How does a binder grip a surface where oily side chains sit among acidic groups and backbone atoms that need hydrogen-bond partners? That is the problem posed by this site on the Immunity protein 40 domain-containing protein from Cyanophyceae. The binder is a nanobody of 119 residues. Every structure and binding outcome here is computed, and none comes from a measurement.

Target: MIAVLEQLIDKYHHLGIVKAGELLLRPADAISLADELEQMGMLILGVDLWYYIGQEIAEDPGSLDISQGTDVKNNAAIARDFIANKFPSRIAFVSLVWE

Starting nanobody: EVQLVESGGGLVQAGGSLRLSCAASGFPSGVPNMYWYRQAPGKQRVVVASILRDVPPEYSNSVKGRFTISRDNAKNTVYLQMNSLKPEDTAVYYCARIIHRGLGELVHWGQGTQVTVSS

In silico complex, binder last:
């Protein structure tokens, strides 16, 4: 239930950074989180990309939107493939959106 | 615009049954992962059941064995079958859909439906 999800997010909280409530992770950690979300029956809706401008972190307009998908396994696979592919070198972190 | 509308609440004697409905509309993927919460008078809102895709439903210990959550994707509706009702089940029942972005959440609540269980 929701308490189990909170424990999961606590696990990943110190592996990345938090901006405006979003958990920004390095690609390998985000792939691991996607695996765990799939096992819980969570539907990944998208992946956002983040980059540094000087000392600040900003959201990149390039993103994955798979909110039309209905299959937990398939959406997780698409998200993992997106994260594993080469990003422009400016991209420092990714974040997941799920339900 | 996404909407969740609960129905089926009412007054029932202890030991009785009710079936709650949560009609979901406006969601891109049909019926999203869904939760039933309840809020008893003077208490905080707590989860009682969840129905997520591709895993078994889950229940709080207080309702396990008495309540059953189910979904009908063709009707975009989630149900909560409540059997063997007790006075302590008296609460407003809400269905909810939750979007997660890490630590932040956006919770879409329905308006709620009152369940009152008399002794």
């Amino acid at each position: 239930m929701i308490a189990v999800l909170e424990q999961l997010i606590d696990k990943y909280h110190h592996l990345g950074i938090v901006k405006a409530g979003e958990l920004l992770l390095r690609p390998a950690d985000a792939i691991s989180l996607a695996d765990e979300l799939e096992q819980m029956g969570m539907l990944i809706l998208g992946v956002d990309l983040w980059y540094y401008i000087g000392q600040e972190i900003a959201e990149d307009p390039g993103s994955l939107d798979i909110s039309q998908g209905t299959d937990v396994k398939n959406n997780a696979a698409i998200a993992r493939d997106f994260i594993a592919n080469k990003f422009p070198s400016r991209i420092a972190f990714v974040s997941l959106v799920w339900e | 615009e996404v909407q969740l509308v609960e129905s089926g609440g009412g007054l029932v004697q202890a030991g009785g049954s009710l079936r709650l409905s949560c009609a979901a509309s406006g969601f891109p993927s049909g019926v999203p992962n869904m939760y039933w919460y309840r809020q008893a008078p003077g208490k905080q809102r707590v989860v009682v059941a969840s129905i997520l895709r591709d895993v078994p439903p889950e229940y709080s210990n207080s309702v396990k064995g008495r309540f059953t959550i189910s979904r009908d994707n063709a009707k975009n509706t989630v149900y909560l079958q409540m059997n063997s009702l007790k006075p302590e089940d008296t609460a407003v029942y809400y269905c909810a859909r939750i979007i997660h972005r890490g630590l932040g959440e956006l919770v879409h609540w329905g308006q709620g439906t009152q369940v009152t269980v008399s002794s």

Numbering runs sequentially along each chain, without an antibody scheme. Each trial makes a substitution in the working design, the best nanobody so far, within its binding loops CDR1, CDR2 or CDR3.

Q: The binder's Y59, in CDR2, only grazes target M1. Is binding preserved in the Y59F variant?

A: Yes, predicted binding is essentially preserved. F59 has no lasting target contact, so the hydroxyl seems to matter little. The working design keeps Y59.

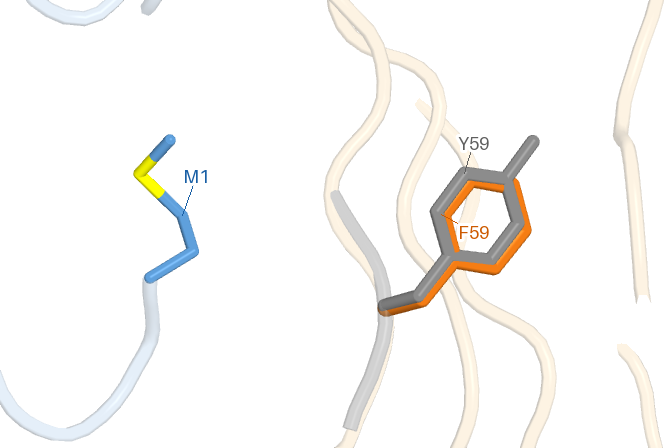
Y59F near target M1, with the old side chain gray, the new one orange and target residues blue. These views use one predicted model apiece and draw its polar contacts as dashes; some don't hold up in repeat predictions, and the text doesn't count them.

Q: E58 in CDR2 rests against target M1 and hydrogen-bonds to its backbone. Is it true that E58D would impair recognition?

A: Not true; predicted recognition stays steady. D58 makes the same contacts, suggesting that a shorter acid still reaches. E58 stays.

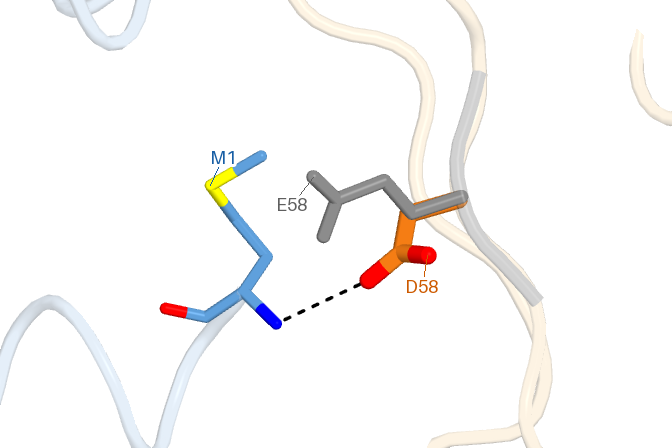
E58D beside target M1.

Q: L103 in CDR3 lies against target I9, H13 and V18, with a backbone hydrogen bond to G21. What happens when the binder carries L103P?

A: Binding is predicted to improve. P103 touches target I9, V18 and G21, giving up H13 and the hydrogen bond. Proline has no backbone NH to donate, but its ring restricts the loop, which may hold it in a suitable shape. L103P joins the working design.

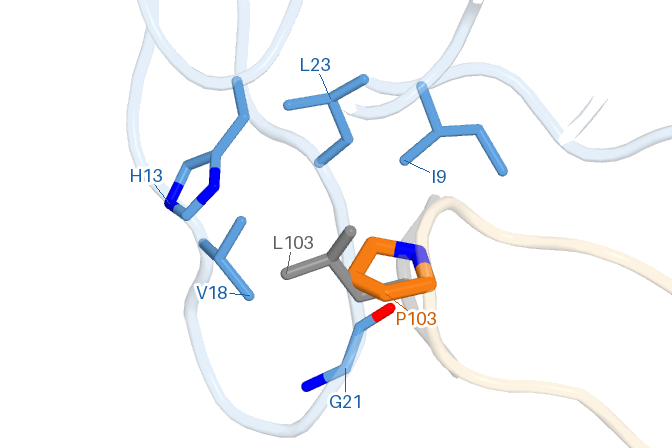
L103P among target I9, H13, V18, G21 and L23.

Q: S29 in CDR1 sits against target T70. If the binder carried S29I, would binding get stronger?

A: No, it is expected to weaken greatly. I29 finds no steady partner, and binder V31 meets target T70 instead. Binder P28 and L52 lose their packing with target Q68 and M42. The bulkier, branched side chain may rearrange the loop. S29 stays.

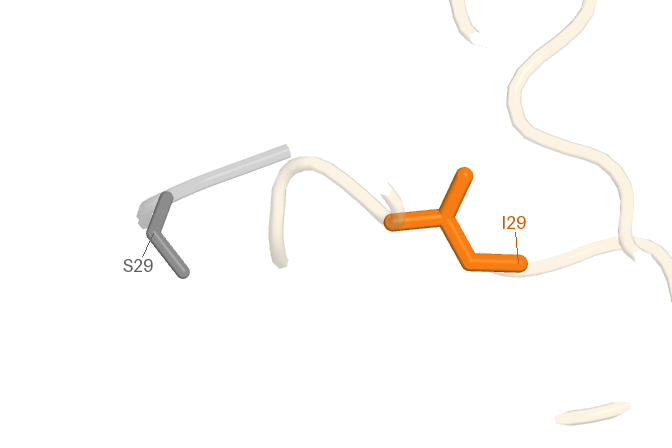
S29I, with the old binder laid onto the new pose.

Q: N33 in CDR1 hydrogen-bonds to the backbone of target G41 and E99 and leans on E99. Could you help me understand the effect of N33L?

A: Predicted recognition suffers. L33 touches target I2 and M42, but its side chain cannot form hydrogen bonds, and oily contact apparently makes a poor replacement. N33 stays.

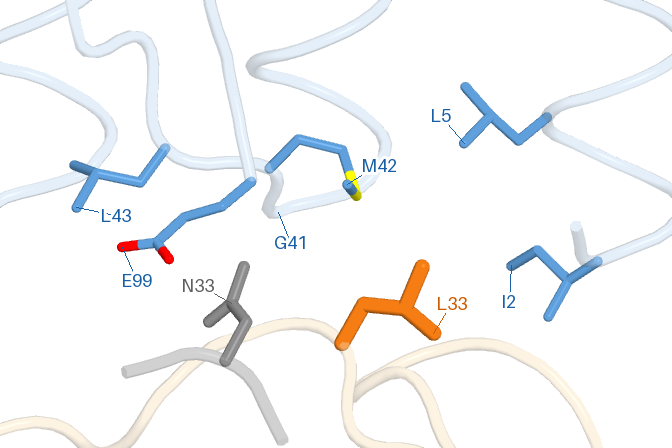
N33L with target I2, G41, M42 and E99.

Q: V55 in CDR2 contacts target M40. Is binding preserved in the V55L variant?

A: No, predicted binding is reduced. L55 reaches target G41 as well as M40, but binder L52 leaves target M42, and binder R101 loses its salt bridge to target D48. The extra bulk may nudge the binder out of place, and V55 stays.

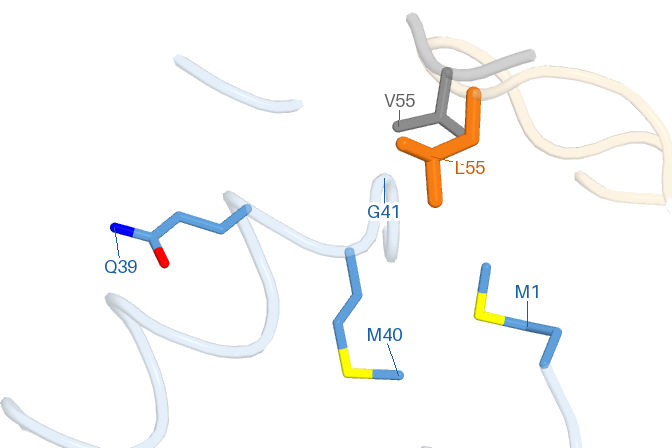
V55L beside target Q39, M40 and G41.

Q: H100 in CDR3 nestles against target L5 and W98, pairing backbones with W98. H100Y would impair recognition: true?

A: True, according to the prediction. Y100 keeps those contacts and adds target M1, while binder E58 loses M1 and binder P28 loses target Q68. The larger ring may disturb the target's N-terminus. H100 stays.

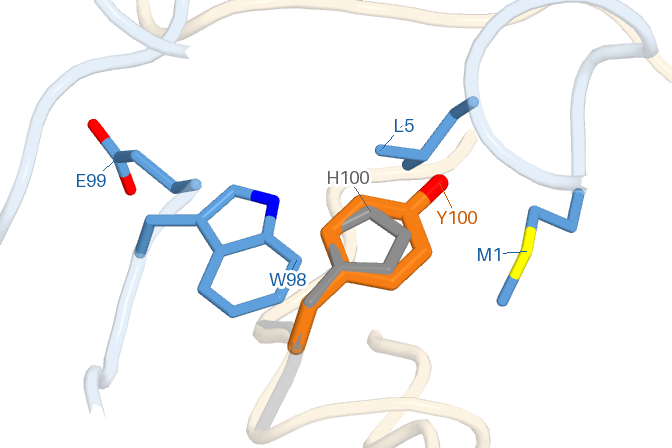
H100Y with target M1, L5, W98 and E99.

Q: R101 in CDR3 lies along target E22 and V97, pairs backbones with L23 and forms a salt bridge with D48. What happens with R101Y?

A: Predicted binding deteriorates sharply. The variant cannot be placed reliably on the target, so there are no new contacts to interpret. Perhaps a rigid ring cannot follow the path of a flexible arginine. R101 stays.

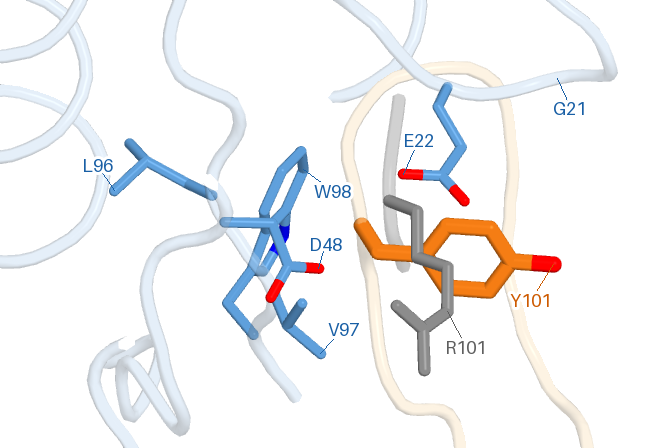
R101Y laid onto the earlier design's pose, near target E22, D48 and V97.

Q: P32 in CDR1 just brushes target E99. If the binder carried P32A, would binding get stronger?

A: No, it is predicted to become much weaker. A32 still brushes that glutamate, but binder S29 and L52 lose target T70 and M42, while binder V31 and I99 gain contacts. This reshuffling suggests that proline shapes the loop. P32 stays.

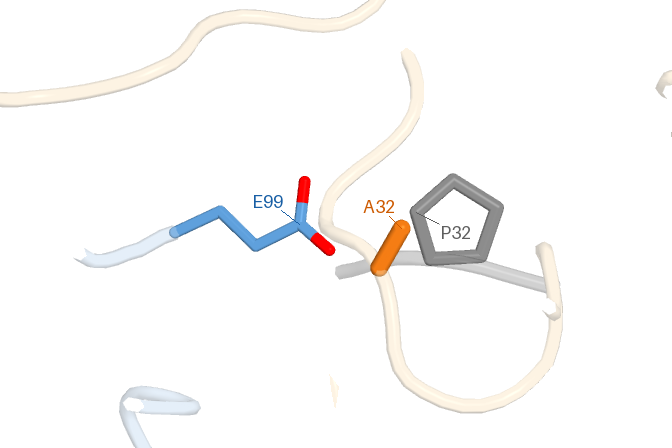
P32A near target E99.

Q: Y35 in CDR1 makes only light contact with target I2 and M42. How does Y35L affect recognition?

A: Recognition suffers in the prediction, even though L35 settles against target I2. The contacts do not explain the loss. Y35 stays.

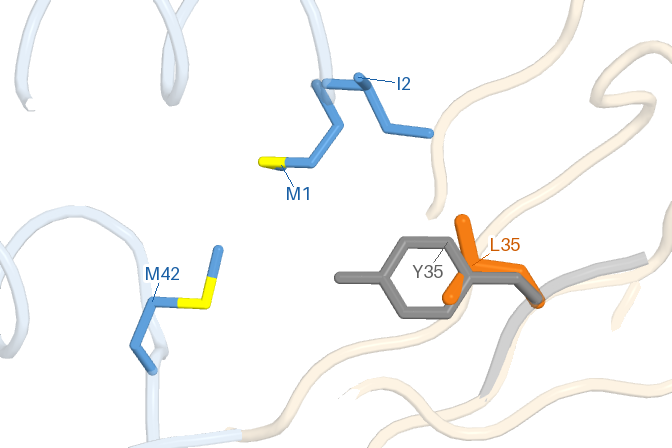
Y35L with target M1, I2 and M42.

Q: The binder's R101 touches target E22, L23 and V97 and pairs its charge with D48. Is binding preserved in the R101I variant?

A: No, predicted binding is greatly reduced. I101 keeps the packing and the backbone bond and adds target G21, but the salt bridge is gone. Isoleucine probably lacks the reach and charge that suit this acidic patch. R101 stays.

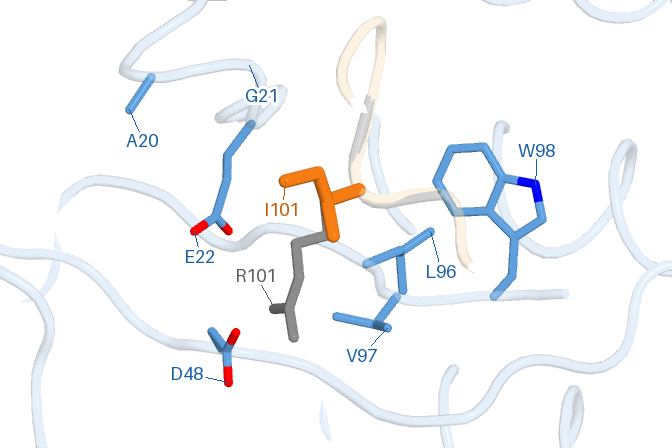
R101I among target G21, E22, D48 and V97.

Q: S50 in CDR2 scarcely reaches target M1. Is it true that S50Y would impair recognition?

A: Not true; recognition is predicted to improve. Y50 lies against target I2, and binder E105 takes over from E58 in contacting target M1. The ring plausibly fills space that serine leaves empty beside a hydrophobic side chain. S50Y joins L103P in the working design.

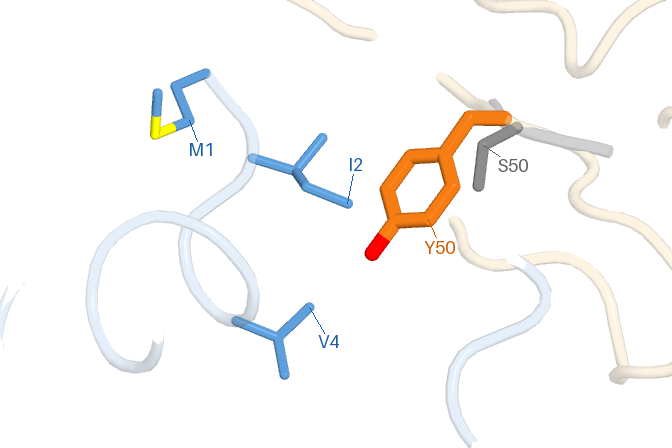
S50Y beside target M1, I2 and V4.

Q: In this working design, R101 still meets target E22, V97 and the L23 backbone, though without the D48 salt bridge. What happens with R101G?

A: Predicted binding deteriorates severely. G101 only skims the surface and loses the backbone bond. Binder P103 leaves target I9 and V18, and binder G104 loses its bond to target G21. Arginine thus seems to brace this stretch of CDR3, beyond supplying a charge, and it stays.

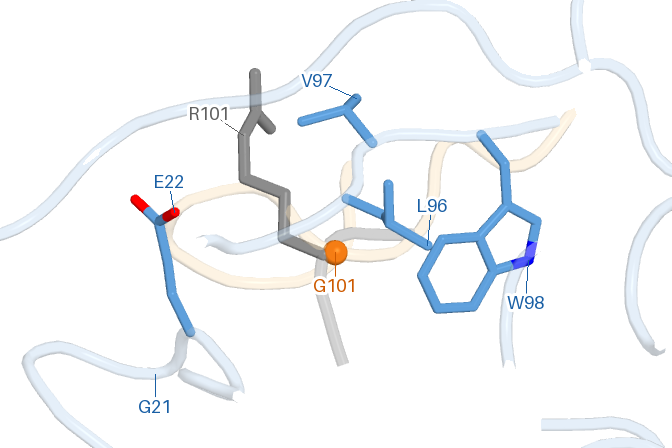
R101G with target G21, E22, L96, V97 and W98.

Q: The binder's V55 rests on target M40. Would V55A make binding stronger?

A: No, it is expected to weaken instead. A55 hardly reaches the methionine. Since leucine also fares worse, valine appears to be a good size for this spot, and it stays.

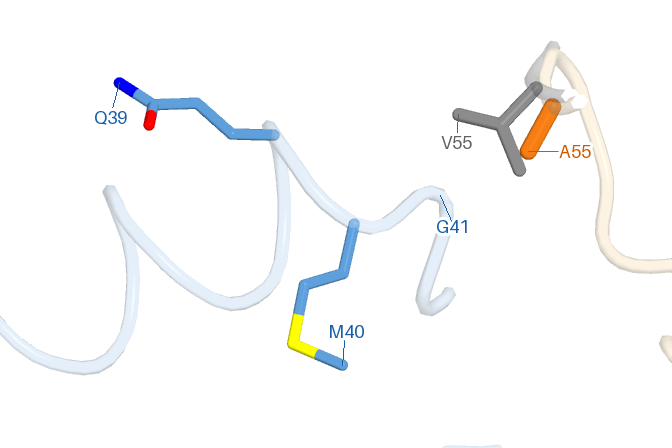
V55A beside target Q39, M40 and G41.

Q: The binder's Y50 lies against target I2. Could you explain the effect of Y50I on recognition?

A: Predicted recognition suffers. I50 contacts target M1 instead of I2, and binder E105 loses M1 as binder L52 and E58 pick it up. Hydrophobicity alone seems insufficient without tyrosine's reach. Y50 stays.

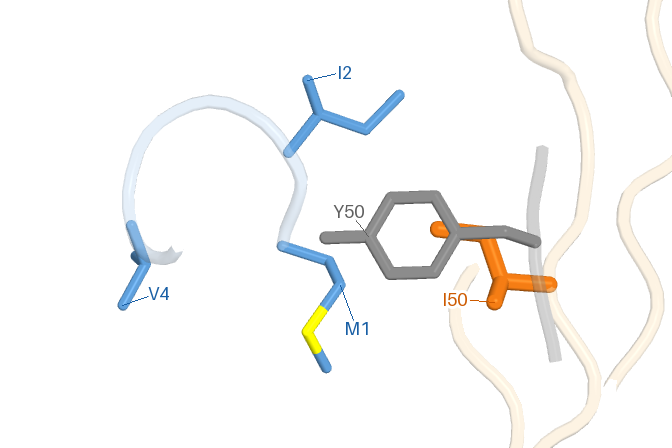
Y50I beside target M1, I2 and V4.

Q: G102 in CDR3 lightly touches target M1, I9, G21, L23 and W98. Is binding preserved in the G102N variant?

A: No, predicted binding falls steeply. N102 meets target I9 and hydrogen-bonds to H13 and the L23 backbone, while binder P103 loses I9. These contacts hardly explain so large a drop; the loop may need glycine's small size or backbone freedom. G102 stays.

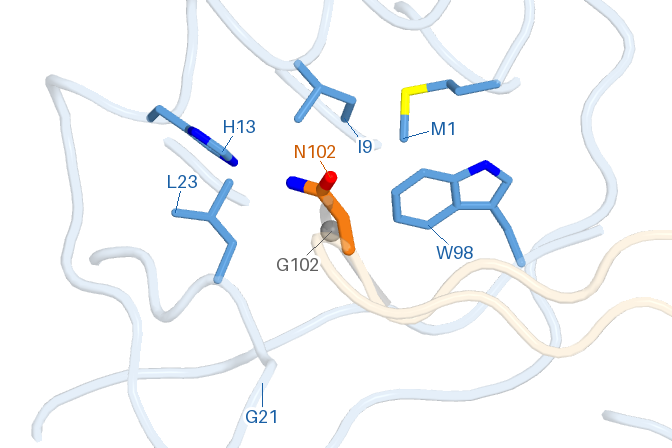
G102N among target I9, H13, G21 and L23.

Q: With Y50 present, the binder's H100 still sits against target L5 and W98. H100Y would impair recognition in this setting: true?

A: True, predicted recognition is impaired again. Y100 keeps histidine's contacts and adds target M1, which binder E105 now loses. In both settings, tyrosine seems to compete with another binder residue for that methionine. H100 stays.

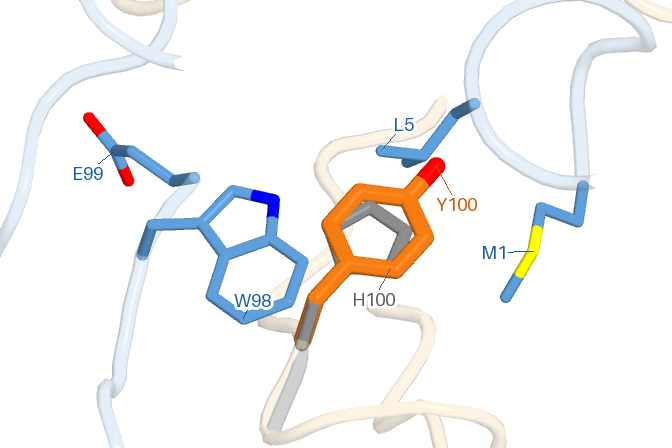
H100Y near target M1, L5, W98 and E99.

The best design overall carries S50Y and L103P. It is predicted to bind far better than the starting nanobody, with a confidently modelled interface.

Final nanobody: EVQLVESGGGLVQAGGSLRLSCAASGFPSGVPNMYWYRQAPGKQRVVVAYILRDVPPEYSNSVKGRFTISRDNAKNTVYLQMNSLKPEDTAVYYCARIIHRGPGELVHWGQGTQVTVSS

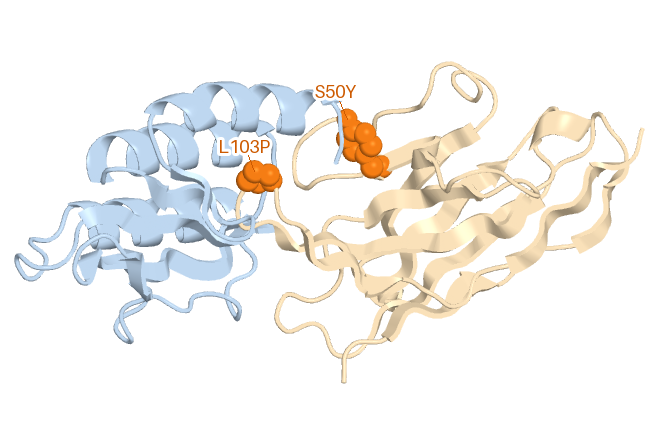
The whole final complex, with the target pale blue, the binder pale orange and the side chains changed by S50Y and L103P as orange spheres.

The predictions favor a CDR3 whose backbone bonds to target W98, L23 and G21. Its preferred residues are histidine at 100 against target L5 and W98, a long, charged arginine at 101 across target E22 and V97, glycine at 102, and proline at 103 on target I9 and V18. Elsewhere on the binder, they favor tyrosines at 35 and 50 beside target I2, a medium-sized valine at 55 on target M40, and asparagine at 33 to bond with the target's backbone, with S29 and P32 apparently keeping CDR1 in position.

Conservative substitutions at binder positions 58 and 59 make little predicted difference. The computed results argue against replacing the binder's R101 or P32, adding bulk at 29, 55, 100 or 102, and trading the hydrogen bonds at 33 for oily contact. An added contact is often a poor bargain here when neighbouring residues lose theirs.